The surface this binder covers lies on a putative phosphatase from Frankia, where hydrophobic patches on several helices meet loops rich in glycine, serine and aspartate. The binder, a 72-residue minibinder, lays its second and third helices and the loop between them across this surface. All structures and binding effects described here come from computation, not measurement.

Target sequence: MTSAVAESGGARTPAAVLFDMDGLLVDTERLWTRAQEDLAAHLGGVFTPEIKAALMGRGPDTALHLMLSLLGVDGSRFDEAARFVMGRIVELFAAPGAIVARPGAVDLLDALAAQGVPLALVSSSARVLMDHVLGAVGAARFQVSVAGDEVVHGKPDPEPYLRASRLLAAPPARCVVLEDSASGATAGLAAGCVTVLVPSTPRPPDVPADAVVPSLADVTPAWLAALVDRRTPREG

Starting binder: DDDDRLLRSIDDPDDRAFVRFLFAFFDILFKFMVGDFNPNDDDDDEKRDIYERQRRGWRRFVRRELEEYRRR

The two are predicted to dock like this:
């Protein structure tokens, strides 16, 4: 047995990189906030900071009921309000210039593509929203996309990432998942992928990801390759 | 479980796709309004309970919207 360098060269490239969408590749939360503002205006009121604070921590059903109540609007308009928000968010995603890539996202996509690394986009958002994001960031950059309404079990279930891995013919153990969320990172880990957490909030989720970095600007193909090799080291 | 019952009760694939769309809408809204949760974290048990209660209310809306969708 030799004690010489066991590796014959640099780290291997990942078999694929699987990108989360919302809060990772693009900043979409502000579009959802604007949809809520537009809903309030539609109902004849204003989405004030006080209303926003009152809705925090409440689920969509309770929050819509509460918003109607705080605006003095009859609760019988719940279905109208829900329909409005769903329609409005699609319009907002479709607006020119609305989709803004997060810092470092496009550079990383291009750097990975330059090394021939297959890319997937995997989102809990519906296909109609994902297609607008693909149009804005360049659909040709991604060989595969998996939308939230195209799976039976969404994140944190591994199905979305396993599907992306299968469609790319890339074994999960050689894939990297880039995620901002606890549920998404859990999905990546459950799929058997190397999972990197890139938080979108100051307090990162407490998930046992393989790595945590503050921004996609801190991610390079070489660094990802090293992570994959660490998870699946060469024998001997 | 109750989502799976609803989806399995629907024969038309366009109707099933519509229902899945409404569920995806709920999931991303829940993330932005309540926050994400880790199913393996004890602190996330409260968010899981909120999720299930909100999903029950949302399923009633989904059933109403499916009826409206079928009329179109």
């Amino acid at each position: 047995m030799t004690s010489a360098v066991a590796e014959s060269g640099g780290a291997r490239t990942p078999a694929a990189v699987l990108f989360d969408m919302d809060g990772l590749l693009v900043d979409t939360e502000r579009l959802w906030t604007r949809a809520q503002e537009d809903l309030a205006a539609h109902l004849g009121g204003v989405f004030t900071p006080e209303i926003k604070a009152a809705l925090m921590g409440r689920g969509p059903d309770t929050a819509l009921h509460l918003m109607l109540s705080l605006l003095g609007v009859d609760g019988s308009r719940f279905d109208e309000a829900a329909r409005f928000v769903m329609g409005r968010i699609v319009e907002l995603f479709a607006a020119p210039g609305a989709i803004v890539a997060r810092p470092g996202a496009v550079d990383l996509l291009d750097a990975l593509a330059a090394q021939g690394v297959p890319l997937a986009l995997v989102s809990s958002s519906a296909r109609v929203l994902m297609d607008h994001v693909l149009g804005a960031v360049g659909a040709a950059r991604f060989q595969v996309s998996v939308a939230g309404d195209e799976v039976v079990h969404g994140k944190p279930d591994p199905e979305p990432y396993l599907r992306a891995s299968r469609l790319l013919a890339a074994p999960p153990a050689r894939c990297v998942v880039l995620e901002d969320s606890a549920s998404g990172a859990t999905a990546g880990l459950a799929a058997g992928c190397v999972t990197v957490l890139v938080p979108s909030t100051p307090r990162p989720p407490d998930v046992p990801a393989d790595a945590v970095v503050p921004s996609l600007a801190d991610v390079t193909p070489a660094w990802l390759a090293a992570l994959v090799d660490r998870r699946t080291p060469r024998e001997g | 479980d109750d989502d799976d019952r609803l989806l399995r009760s629907i024969d038309d694939p366009d109707d099933r796709a519509f229902v899945r769309f409404l569920f995806a809408f709920f999931d991303i809204l829940f993330k932005f309004m309540v926050g994400d949760f880790n199913p393996n974290d004890d602190d996330d048990d409260e968010k899981r309970d909120i999720y299930e209660r909100q999903r029950r209310g949302w399923r009633r809306f989904v059933r109403r919207e499916l009826e409206e969708y079928r009329r179109r």

Each trial makes one change to the baseline, the best design so far, which is initially the starting binder.

## Trial 1: Q54L

Q54L may render the binder far less potent than the baseline in predicted binding. Gln54, in the binder's third helix, hydrogen bonds to the backbone of target Asp61 and Thr62 and to the Thr62 side chain. Leucine has no polar group to continue these bonds and rests against target Leu64 instead, apparently a poor exchange.

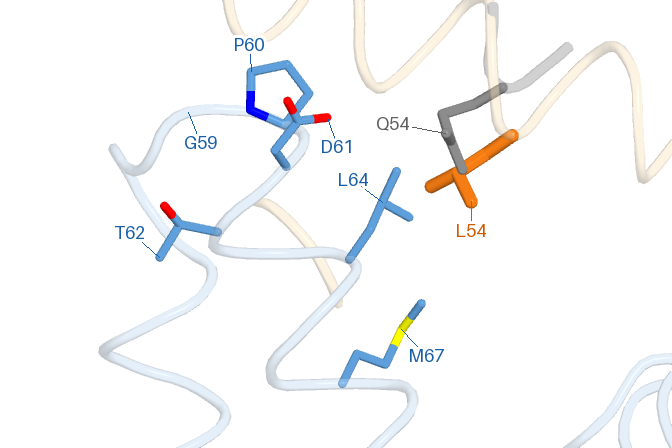
Q54L near target Gly59, Pro60, Asp61 and Thr62, with the old side chain gray, the new one orange and target residues blue. Throughout, dashed lines are the polar contacts of just the one model drawn; the text follows the consensus of the predictions, so the two can differ.

## Trial 2: F25E

Assuming the binder acquires F25E, the complex is predicted to be much less stable. Phe25, in the binder's second helix, sits against target Trp32, Val85 and Met86. With glutamate, no reliable binding arrangement emerges, so the new contacts are unknown. Burying a charge among nonpolar groups is costly, and removing the ring probably compounds the damage.

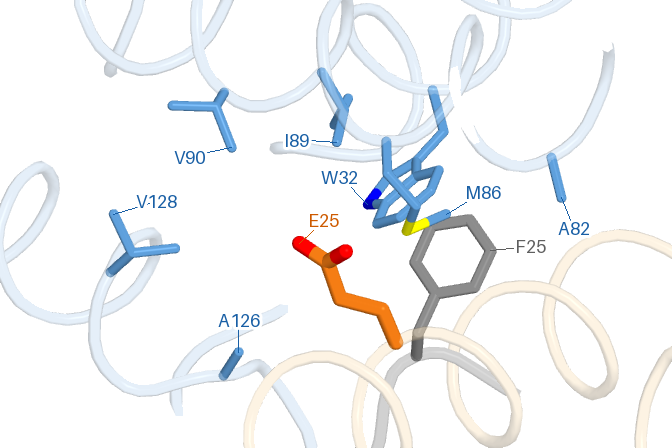
F25E among target Trp32, Met86, Ile89 and Val90.

## Trial 3: I50Y

For binding to the target, I50Y is predicted to be inconsequential. Ile50, in the binder's third helix, only grazes target Gly57 and Gly59. Tyrosine lies along Gly57, Arg58 and Gly59 and hydrogen bonds to the target's Leu55 backbone. However, binder Asp36 loses its bonds to target Ser183, so gains and losses may cancel. The baseline keeps isoleucine.

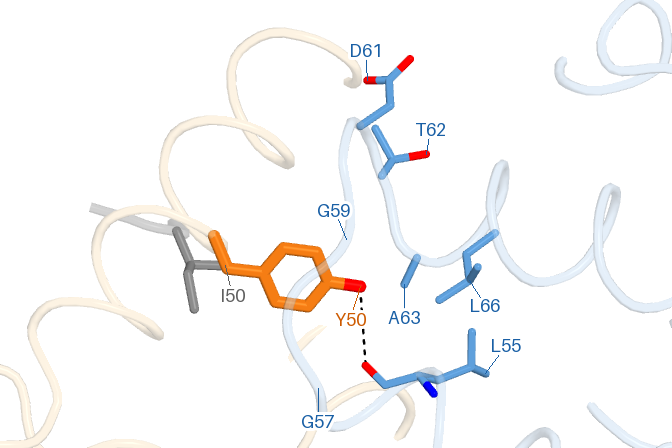
I50Y beside target Leu55, Gly57 and Gly59.

## Trial 4: E65K

E65K is expected to leave the binder far less potent than the baseline. Glu65, in the binder's third helix, forms a salt bridge with target Arg83, although it also lies near the like-charged target Asp79. The lysine variant yields no dependable model of the complex. Lysine might suit Asp79, but turning the attraction to Arg83 into repulsion plausibly matters more.

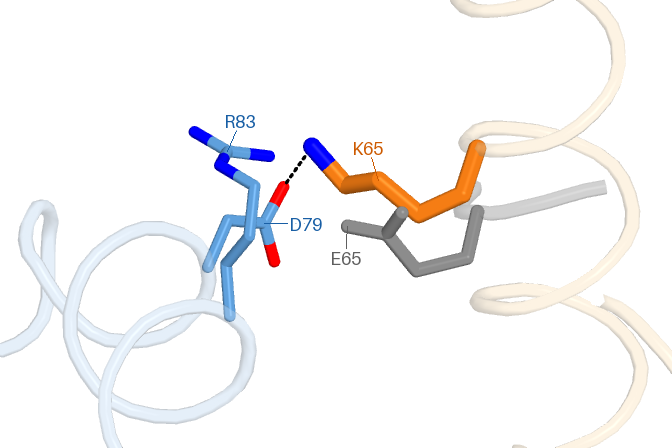
E65K with target Asp79 and Arg83.

## Trial 5: K31R

With K31R, the modelled complex becomes more stable. Lys31, in the binder's second helix, hydrogen bonds to the backbone of target Asp22 and forms a salt bridge with target Asp180. Arginine keeps both interactions, so the contacts alone do not explain the gain. Its guanidinium group spreads positive charge over several hydrogen-bond donors, which may fit this acidic site better. K31R joins the baseline.

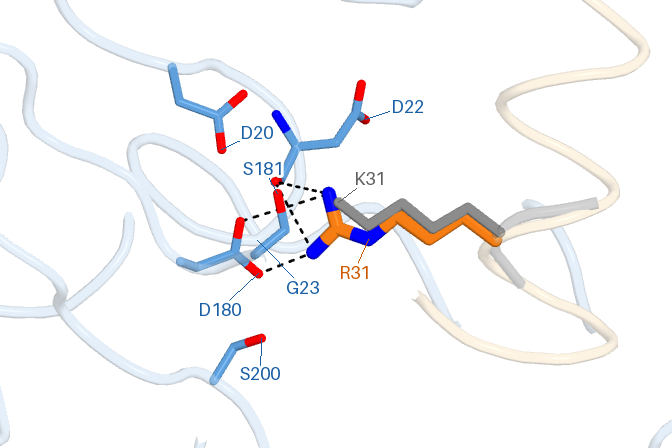
K31R near target Asp20, Asp22 and Asp180.

## Trial 6: L22A

In binding terms, L22A is computed to make little difference. Leu22, in the binder's second helix, leans on target Met86, which alanine scarcely reaches. Binder Phe18 and Phe21 now contact Met86 and may compensate, although some packing is lost elsewhere. The baseline retains leucine.

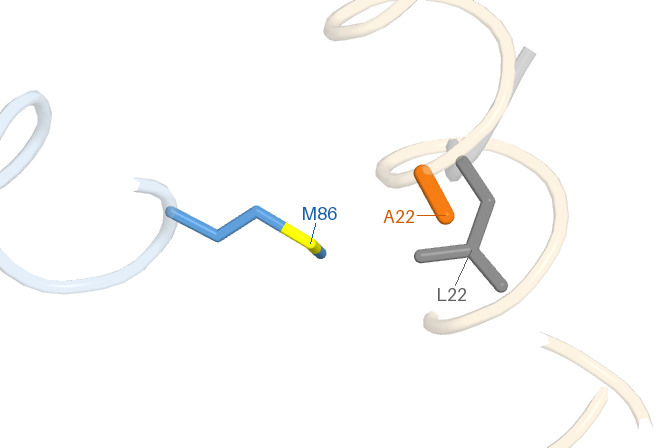
L22A next to target Met86.

## Trial 7: R64E

R64E may make the binder much less potent than the baseline, according to the prediction. Arg64, in the binder's third helix, forms a salt bridge with target Asp79. Glutamate puts negative charge beside that same carboxylate, and the backbone hydrogen bond between binder Met33 and target Gly57 also disappears. As at position 65, reversing a paired charge seems to be expensive.

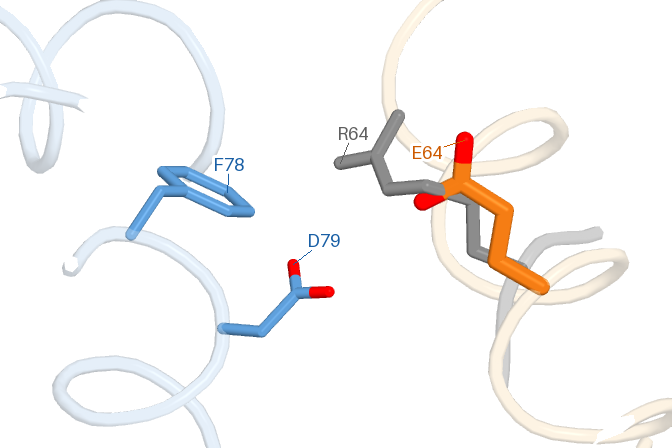
R64E beside target Phe78 and Asp79.

## Trial 8: F25W

If the binder takes on F25W, the complex is expected to be less stable. In the current baseline, binder Phe25 contacts target Trp32, Met86, Ile89, Ala126 and Leu129. Tryptophan keeps most of these and reaches Val90, but loses Ala126, as does neighboring binder Ala24. Binder Leu29 also leaves target Pro60. The larger ring probably fits only by displacing its neighbors, so hydrophobicity alone seems insufficient.

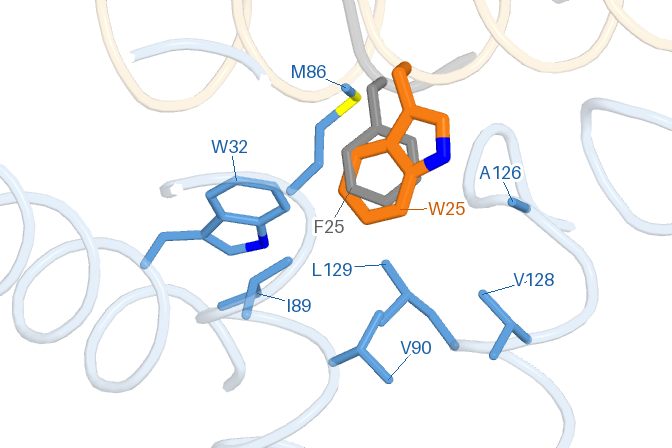
F25W among target Trp32, Met86, Ile89, Val90, Ala126 and Leu129.

## Trial 9: R20Q

For target binding, R20Q is predicted to be very harmful. Arg20, in the binder's second helix, lies against target Asp149. Glutamine preserves that contact and adds a hydrogen bond to the target's Val151 backbone. Farther along the helix, though, binder Phe26, Leu29 and Phe30 lose contacts with target Gly59 or Pro60. Positive charge near Asp149 may help position the helix, even though the baseline shows no salt bridge there.

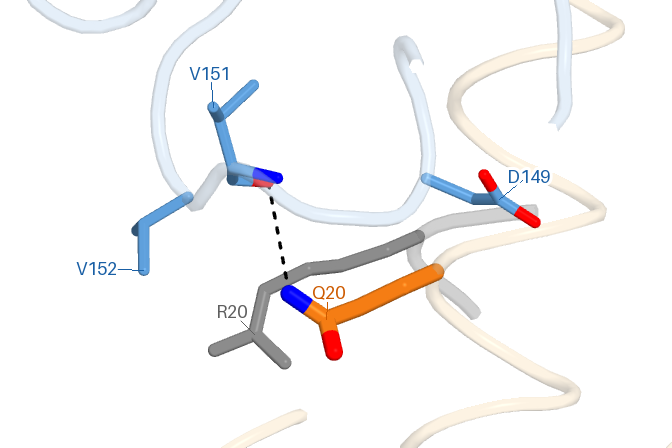
R20Q near target Asp149, Val151 and Val152.

## Trial 10: Q54N

Q54N is predicted to make the binder more potent than the baseline. Binder Asn54 preserves glutamine's hydrogen bonds to the backbone of target Asp61 and Thr62 and to the Thr62 side chain, while its packing shifts from Thr62 to Asp61. Unlike leucine, it keeps the amide. Being one carbon shorter than glutamine, it may make the same bonds with less flexibility to surrender. Q54N is carried forward alongside K31R.

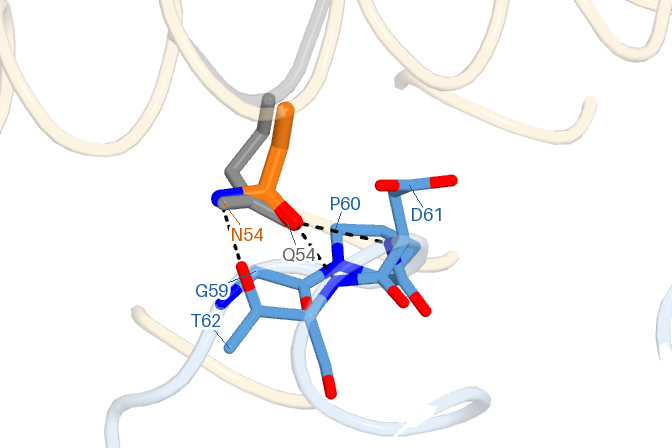
Q54N against target Gly59, Pro60, Asp61 and Thr62.

## Trial 11: E68R

Assuming the binder acquires E68R, the modelled complex is about as stable as before. Glu68, near the binder's C-terminus, has no lasting contact with the target. Arginine reaches target Arg83, gaining packing but bringing like charges together. These effects may offset each other, or simply be weak at the rim of the interface. The change is not kept.

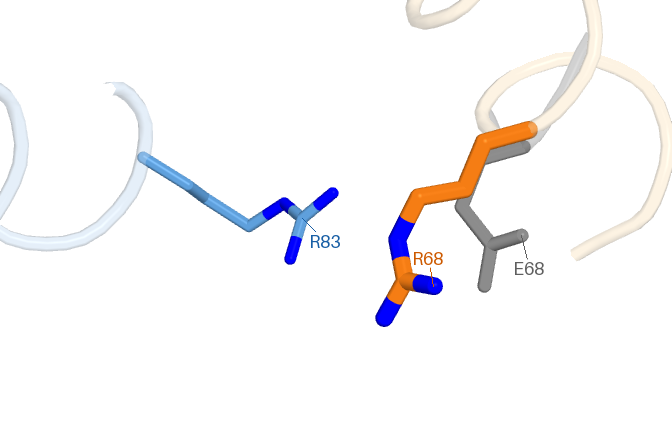
E68R near target Arg83.

## Trial 12: F61Y

For binding, F61Y is expected to be harmful. Phe61, in the binder's third helix, nestles against target Phe78, Asp79, Ala82 and Met86, and tyrosine touches the same residues. Its hydroxyl gains no hydrogen bond to the target, while binder Phe26, Leu29 and Phe30 lose packing at target Gly59 and Pro60. Accommodating the extra polar group may shift the binder.

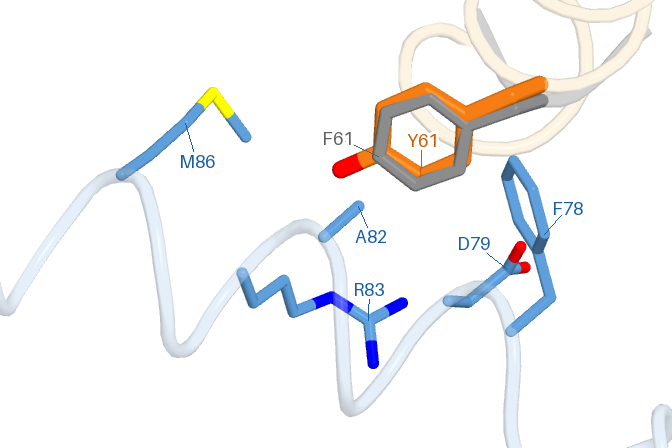
F61Y against target Phe78, Asp79, Ala82 and Met86.

## Trial 13: A24V

A24V may leave the binder far less potent than the baseline in predicted binding. Ala24, in the binder's second helix, fits against target Ala126, Gly148 and Asp149. Valine keeps these contacts and adds target Ser125, so lost contacts do not explain the result. Its branched side chain may crowd a close approach to the target's loops, and valine also favors helices less than alanine does.

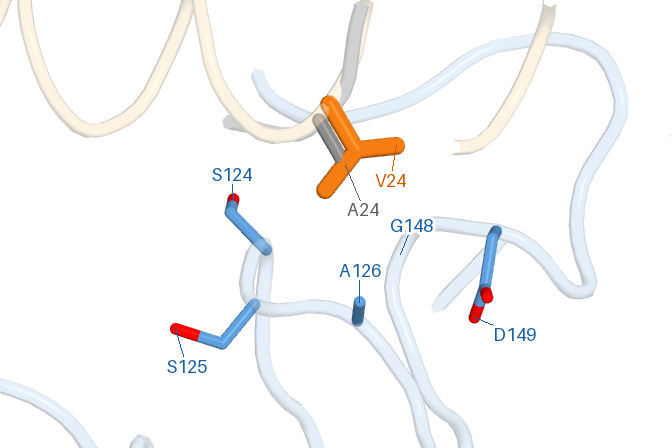
A24V facing target Ser125, Ala126, Gly148 and Asp149.

## Trial 14: F37L

With F37L in the binder, the complex is computed to be less stable. Phe37, in the loop after the binder's second helix, only brushes target Ser183, and leucine makes similarly faint contact with Ala182 and Ser183. Direct contacts therefore explain little. Packing at target Gly59 and Pro60 is again lost, suggesting that the ring may support the binder's own shape.

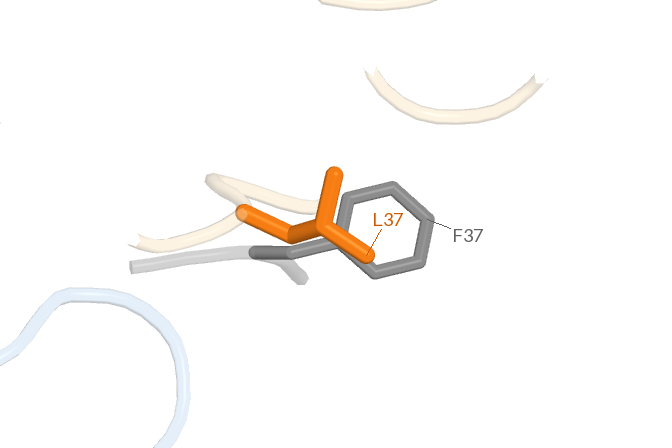
F37L, with no target residue close enough to be drawn.

## Trial 15: D36S

For binding to the target, D36S is predicted to be severely detrimental. Asp36, in the same binder loop, hydrogen bonds to the backbone of target Ala182 and Ser183 and to the Ser183 side chain. Serine holds no stable contact, and packing at target Gly59 and Pro60 is lost too. A carboxylate is well suited to accepting bonds from consecutive backbone NH groups, a role that the short, neutral serine apparently cannot fill.

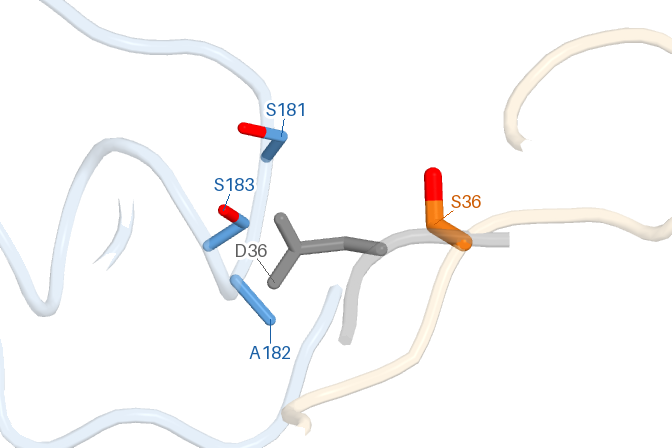
D36S beside target Ser181, Ala182 and Ser183.

## Trial 16: N54R

N54R is expected to render the binder much less potent than the baseline. Binder Arg54 retains a hydrogen bond to the backbone of target Asp61, but loses asparagine's bonds to Thr62 and its packing on Gly59 and Pro60. Arginine is long and its side chain is essentially only a donor. Taken with leucine and glutamine, this suggests that the site prefers a compact amide, which can both accept and donate.

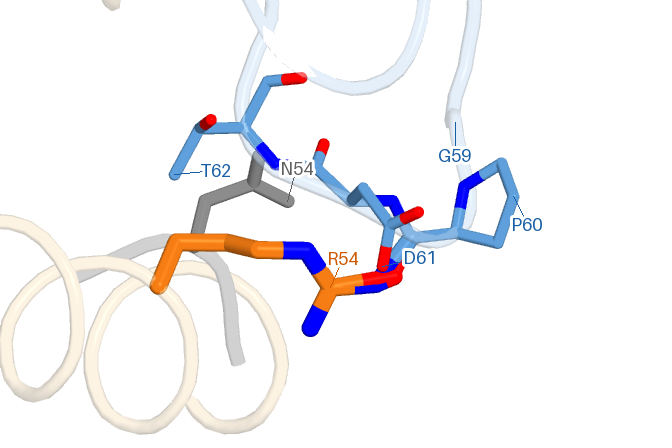
N54R near target Gly59, Pro60, Asp61 and Thr62.

## Trial 17: F25N

Should the binder acquire F25N, the complex is predicted to be far less stable. Binder Phe25 fills the hydrophobic pocket lined by target Trp32, Met86, Ile89 and Leu129, whereas asparagine gives no trustworthy bound structure. Since asparagine is neutral, charge alone is unlikely to explain the earlier glutamate result. With tryptophan also falling short, the pocket seems to call for a nonpolar group of phenylalanine's size.

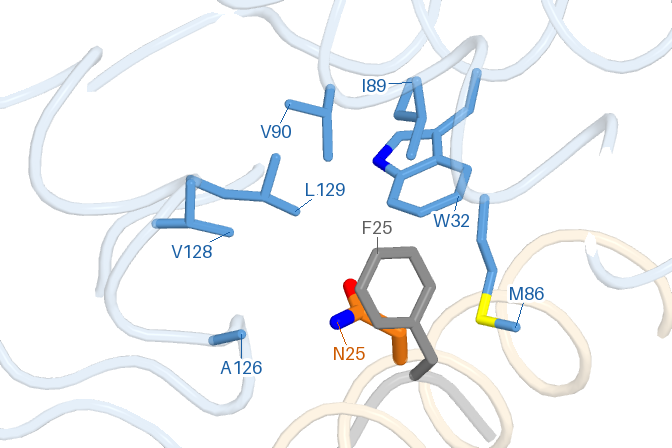
F25N among target Trp32, Met86, Ile89 and Leu129.

## The overall best design

The best design carries K31R and Q54N. Its predicted binding is far better than the starting binder's, and its interface is modelled with confidence.

Final binder: DDDDRLLRSIDDPDDRAFVRFLFAFFDILFRFMVGDFNPNDDDDDEKRDIYERNRRGWRRFVRRELEEYRRR

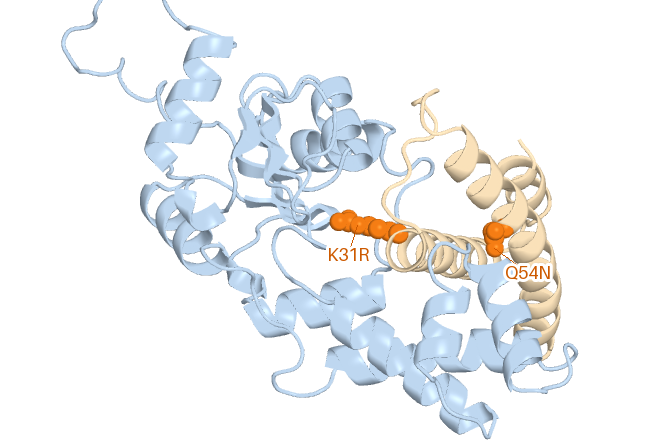
The whole final complex, with the target pale blue, the binder pale orange and the changed side chains, Arg31 and Asn54, as orange spheres.

## What this target wants

The predictions favor a closely fitted hydrophobic center: binder Phe25 between target Trp32 and Met86, Phe61 against target Phe78 and Ala82, and a small Ala24 facing the target's loops. Binder Phe26, Leu29 and Phe30 cover target Gly59 and Pro60, packing that several weaker variants lose.

Around this center, they favor precisely matched polar groups: binder Arg31 for target Asp22 and Asp180, Asn54 for target Asp61 and Thr62, and Asp36 for target Ala182 and Ser183. Binder Arg64 and Glu65 complement target Asp79 and Arg83. Binder Arg20 and Phe37 also appear worth keeping, for less certain reasons, while positions 22, 50 and 68 tolerate the substitutions tried.

The predictions argue against reversing paired charges, putting polar groups at binder positions 25 or 61, adding bulk at 24 or 25, and giving up the hydrogen bonds at 36 or 54.